# Reading a nanobody interface through its mutations

The target is a DUF86 domain-containing protein: MSEKGLEREWRFYIDDMVGFGEKVLSYTDGLDQIGFLNDDLIYDATLRNLELIGEAATRIPDEVRQRYPEVPWRLIIATRNRLIHAYLGIDEDTVWSIIQDNVPELLEYLKTIRNESKVDISTENDLFD

The starting binder is a nanobody: EVQLVESGGGLVQPGGSLRLSCAASGRTSSIKVMAWYRQAPGKGRELVAGILNNGKTDYADSVKGRFTISRDNAKNTLYLQMNSLRPEDTAVYYCAAATWFILPSDEYLAEWLDYWGQGTLVTVSS

The site is mostly helical. Target Pro72, Leu75, Ile76, Ile98 and Leu106 form a hydrophobic patch, while Arg74, Arg82, Asp91, Asp101 and Glu105 supply charges. The nanobody approaches through its binding loops, CDR1, CDR2 and CDR3. Numbering is sequential along each chain, not by an antibody scheme.

All structures and binding outcomes here are computed predictions, untested by experiment. Each variant is made from, and compared with, the best design so far, called the reference.

## 1. Phe101 to Pro, Ser105 to Asp

In CDR3, Phe101 grazes target Thr79, Arg82, Thr94 and Ile98, and Ser105 brushes target Leu88 and Gly89. With both mutations, the modelled complex appears far less stable than the reference.

No reliable pose emerges. Such light contacts explain little, though proline may distort the loop.

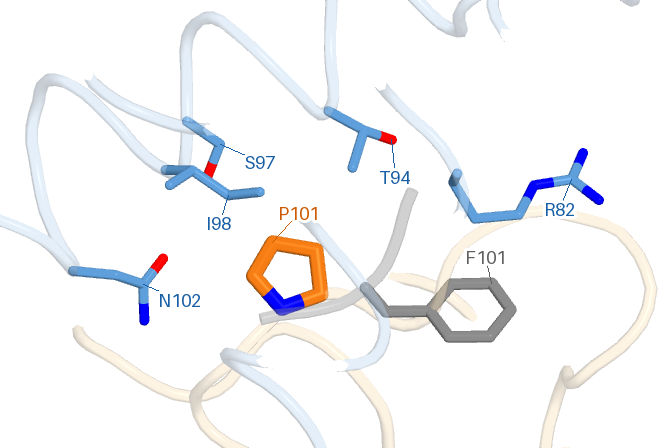
Phe101 to Pro, with the old side chain gray, the new one orange, and target residues including Arg82, Thr94 and Ile98 blue. These views use one predicted model apiece and draw its polar contacts as dashes; only those that persist from model to model count as bonds in the text.

## 2. Pro104 to Gly

Pro104, in CDR3, rests against target Arg82. Carrying glycine, the binder shows improved predicted binding and becomes the reference.

Gly104 hardly reaches that arginine, and the pose shifts. Binder Lys32 trades target Thr94 and Ser97 for packing against Asp101 and a salt bridge to Glu105. Target Asn102 gains a backbone hydrogen bond with binder Thr99 and loses one with binder Ser30. Glycine's flexibility may let the loop settle better.

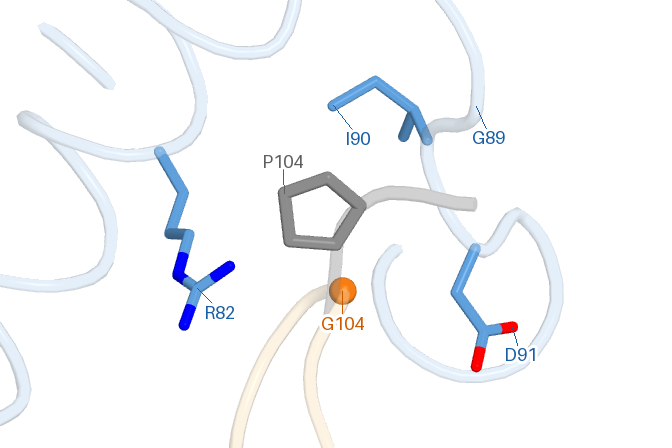
Pro104 to Gly beside target Arg82, Gly89, Ile90 and Asp91.

## 3. Lys32 to Leu, Trp112 to Asn

Lys32, in CDR1, forms salt bridges with target Asp101 and Glu105. Trp112, in CDR3, lies against target Leu75 and Ala78. In the prediction, this variant seems to bind far less strongly than the reference.

Its placement is uncertain. Lost charge pairing, lost aromatic packing or both could be responsible.

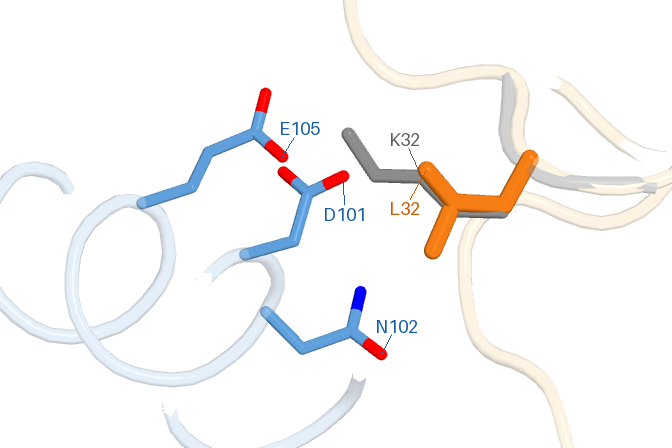
Lys32 to Leu, overlaid on the reference pose near target Asp101, Asn102 and Glu105.

## 4. Trp100 to Ser

Trp100, in CDR3, nestles among target Pro72, Leu75, Ile76, Ile98, Asn102 and Leu106, and hydrogen bonds to Thr79. After the mutation, the binder is expected to bind much more loosely.

No convincing pose is found. Serine is probably too small to fill this largely hydrophobic pocket.

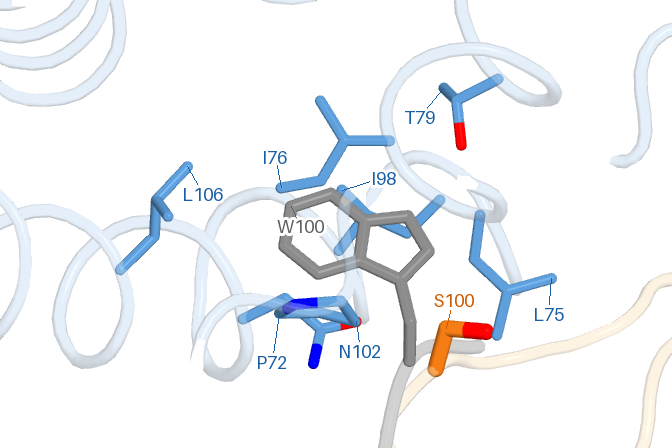
Trp100 to Ser, overlaid on the reference pose among target Leu75, Ile76, Thr79 and Ile98.

## 5. Leu103 to Ser, Trp112 to Val

In CDR3, Leu103 contacts target Arg82, Leu83, Thr94 and Val95, with a backbone hydrogen bond to the arginine. Trp112 covers target Leu75 and Ala78. When both are mutated, predicted binding drops sharply.

The binder cannot be placed with confidence. Both mutations remove hydrophobic surface, so either could be the cause.

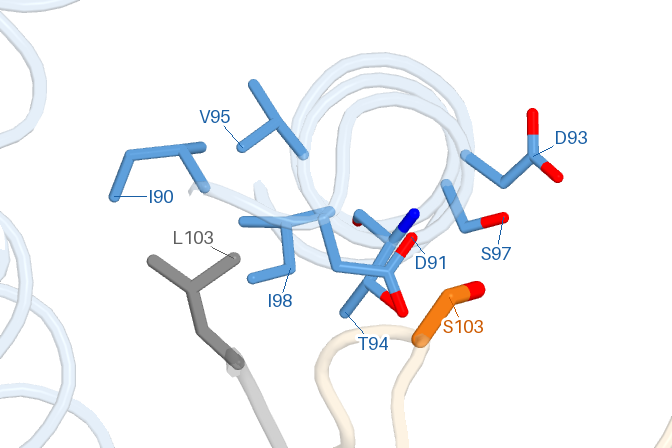
Leu103 to Ser, overlaid on the reference pose near target Thr94, Val95 and Ile98.

## 6. Asp114 to Gln

Asp114, late in CDR3, forms a salt bridge with target Arg74. With glutamine, the modelled complex appears about as stable as the reference, which stays in place.

Gln114 leans on target Pro72 and Leu75, perhaps offsetting the lost bridge. Binder Glu1 also comes near the like-charged target Glu70.

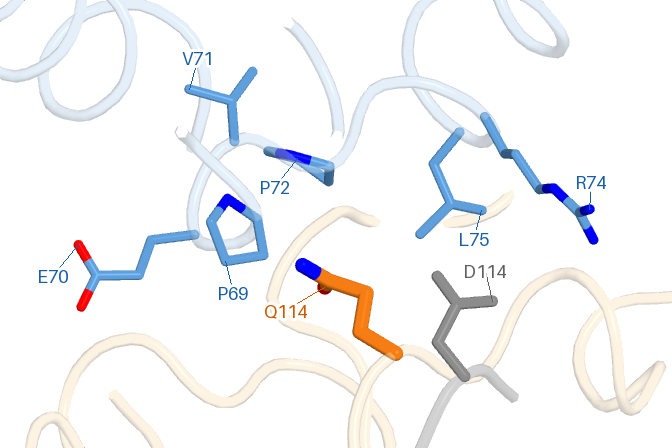
Asp114 to Gln beside target Pro72, Arg74 and Leu75.

## 7. Phe101 to Trp, Trp112 to Asn

Phe101 now sits against target Ser97, Ile98, Asp101 and Asn102, with a backbone hydrogen bond to the last. Trp112 still touches target Leu75 and Ala78. Carrying both mutations, the binder is severely impaired in predicted binding.

There is no dependable pose. A larger ring may crowd binder position 101, or the loss may come from shrinking Trp112.

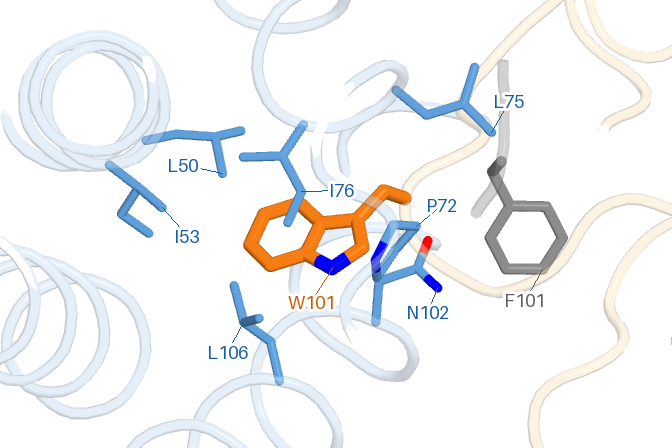
Phe101 to Trp, overlaid on the reference pose with target Pro72, Leu75, Ile76 and Asn102.

## 8. Trp100 to Asp

Trp100 fills the target's hydrophobic pocket and bonds to its Thr79. The aspartate variant is predicted to bind far less strongly than the reference.

Its pose is unresolved. Like serine, aspartate probably leaves the pocket unfilled, and burying a charge would add to the cost.

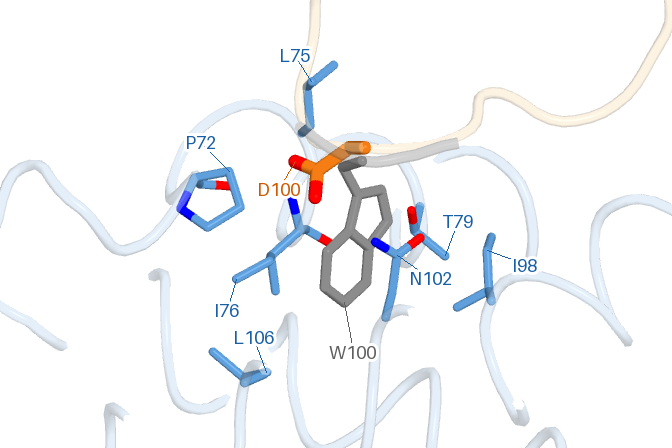
Trp100 to Asp, overlaid on the reference pose among target Leu75, Thr79, Ile98 and Leu106.

## 9. Phe101 to Trp, Ser105 to Pro

Phe101 lies along the target helix bearing Ile98 and Asn102, while Ser105 only skims target Arg82. After these mutations, the binder is expected to hold on much more loosely.

No trustworthy pose results. Both variants with Trp101 fare badly, which suggests a size limit, but neither isolates it. Here proline could also strain the loop.

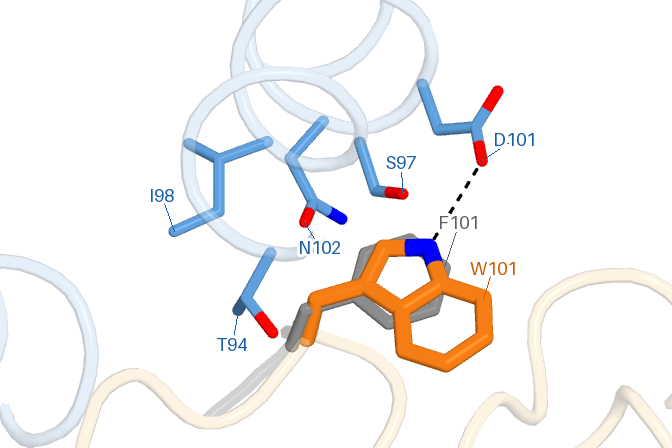
Phe101 to Trp beside target Ser97, Ile98, Asp101 and Asn102.

## 10. Glu107 to Arg

Glu107, in CDR3, holds its negative charge close to target Asp91. When arginine replaces it, predicted binding goes up, and this variant becomes the reference.

Arg107 makes a salt bridge with target Asp91 and a hydrogen bond to Thr94, while binder Leu103 gains contact with target Ile98. Turning repulsion into attraction likely explains the gain.

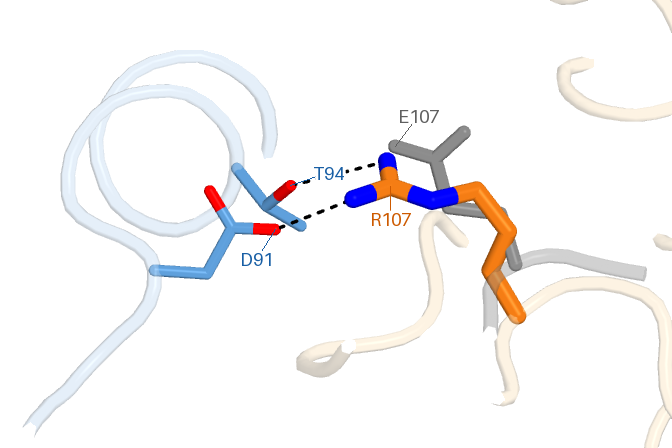
Glu107 to Arg beside target Asp91 and Thr94.

## 11. Ser30 to Lys, Leu103 to Thr

Ser30, in CDR1, hydrogen bonds to target Glu105. Leu103 touches target Thr79, Arg82, Leu83, Thr94, Val95 and Ile98. With both mutations, the modelled complex appears much less stable than the reference.

The pose shifts. Lys30 merely brushes target Glu70 and Tyr109, and Thr103 hydrogen bonds to target Asp93 and Thr94 in place of the old packing. Despite some new CDR3 contacts, binder Lys32 and Asn53 lose target Asp101. Either mutation could have unseated the binder.

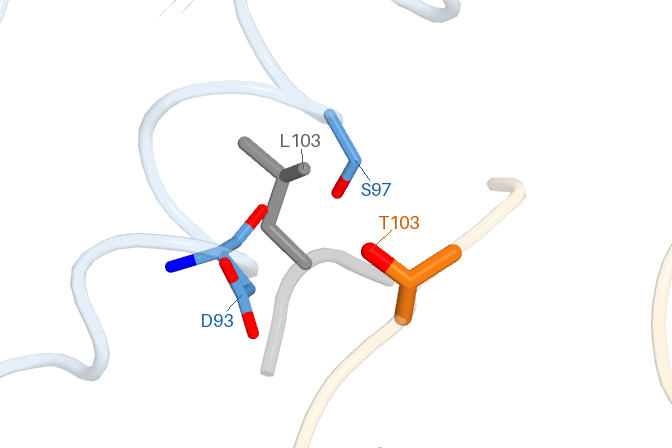
Leu103 to Thr near target Asp93 and Ser97, with the old binder overlaid on the new pose.

## 12. Ile102 to Met, Asp114 to Gln

Ile102, in CDR3, makes only glancing contact with target Leu75, Arg82 and Thr94. Asp114 pairs with target Arg74. Carrying both mutations, the binder improves in predicted binding and becomes the reference.

Met102 settles against target Leu75, Ala78 and Arg82. Binder Gln114 meets target Leu75, and binder Trp112 gains target Arg74. Since Gln114 alone makes little difference in variant 6, methionine's longer, flexible side chain probably supplies the benefit.

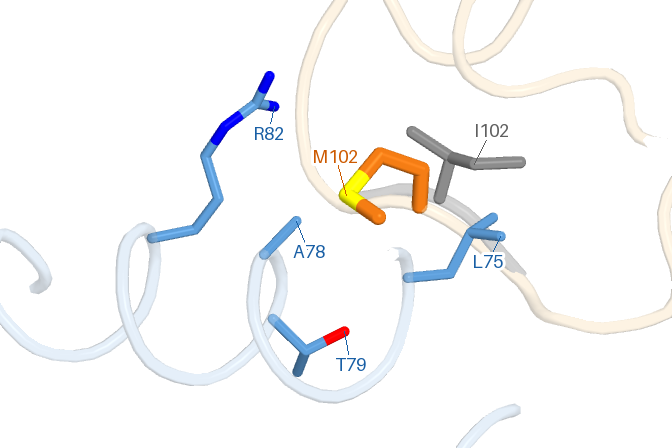
Ile102 to Met beside target Leu75, Ala78, Thr79 and Arg82.

## 13. Met102 to Pro

Met102 spans target Leu75, Ala78 and Arg82. In the prediction, the proline variant seems to bind less strongly than the reference.

Pro102 just grazes target Thr94. Binder Leu103 gains target Ile90, but target Arg82 loses its bonds to binder Leu103 and Asp106, and binder Arg107 loses its hydrogen bond to target Thr94. Proline likely lacks the reach and also bends the loop.

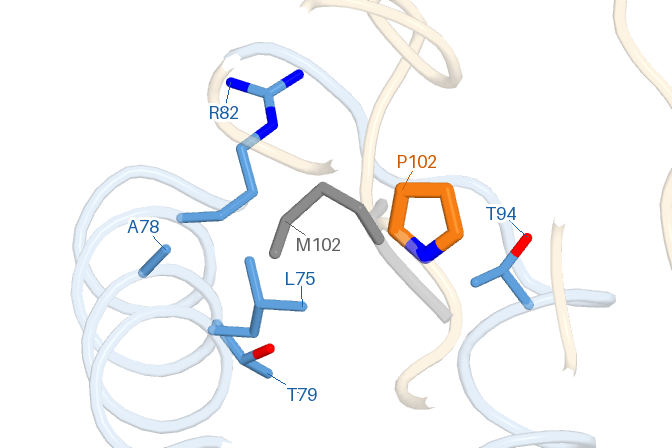
Met102 to Pro with target Leu75, Ala78, Arg82 and Thr94.

## 14. Trp100 to His, Met102 to Phe

Trp100 occupies the hydrophobic pocket, and Met102 rests on target Leu75, Ala78 and Arg82. When both are replaced, predicted binding falls steeply.

No clear pose emerges. Histidine may underfill the pocket, in keeping with the serine and aspartate variants, though a rigid Phe102 could contribute.

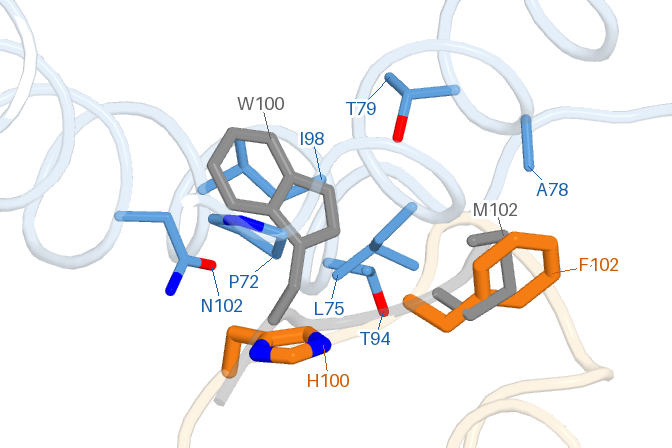
Trp100 to His and Met102 to Phe with target Pro72, Leu75, Ala78, Thr79 and Ile98.

## 15. Ser30 to Asn

Ser30 hydrogen bonds to target Glu105. After the mutation, the binder is expected to bind more loosely.

Asn30 bonds to target Tyr109 instead, and binder Phe101 loses its packing against target Ile98. A short hydroxyl side chain may suit this spot better than a longer one.

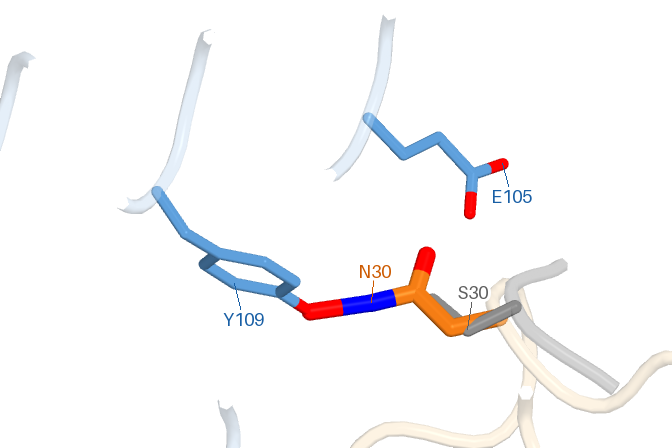
Ser30 to Asn beside target Glu105 and Tyr109.

## What this target wants

The best design is variant 12, which carries Ile102 to Met, Pro104 to Gly, Glu107 to Arg and Asp114 to Gln. Its interface is confidently modelled, and its predicted binding is far better than that of the start.

Its sequence is: EVQLVESGGGLVQPGGSLRLSCAASGRTSSIKVMAWYRQAPGKGRELVAGILNNGKTDYADSVKGRFTISRDNAKNTLYLQMNSLRPEDTAVYYCAAATWFMLGSDRYLAEWLQYWGQGTLVTVSS

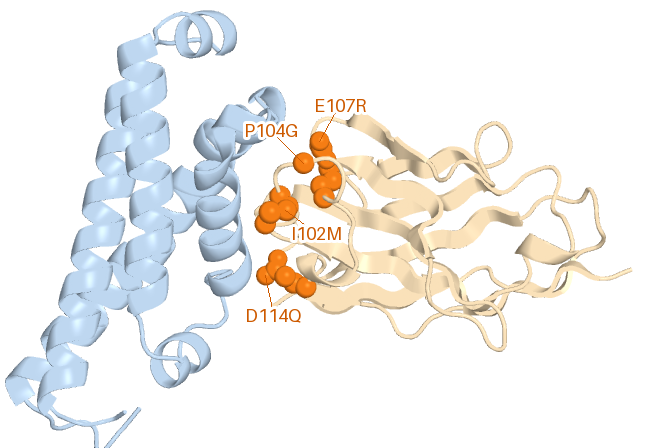
The final complex, with the target pale blue, the binder pale orange and side chains that differ from the start as orange spheres.

The predictions favor a hydrophobic CDR3 anchored by Trp100 in the target's pocket, with a long, flexible methionine at 102 and glycine at 104. Binder Phe101, Leu103 and Trp112 extend the packing and look worth keeping, although each is only mutated alongside another residue.

Around that core, they favor complementary polar groups: binder Arg107 facing target Asp91, binder Ser30 facing target Glu105, and probably binder Lys32 facing target Asp101 and Glu105. Binder position 114 accepts aspartate or glutamine.

On the binder, they argue against small or charged residues at 100, proline at 102 or 104, a negative charge at 107, and asparagine at 30.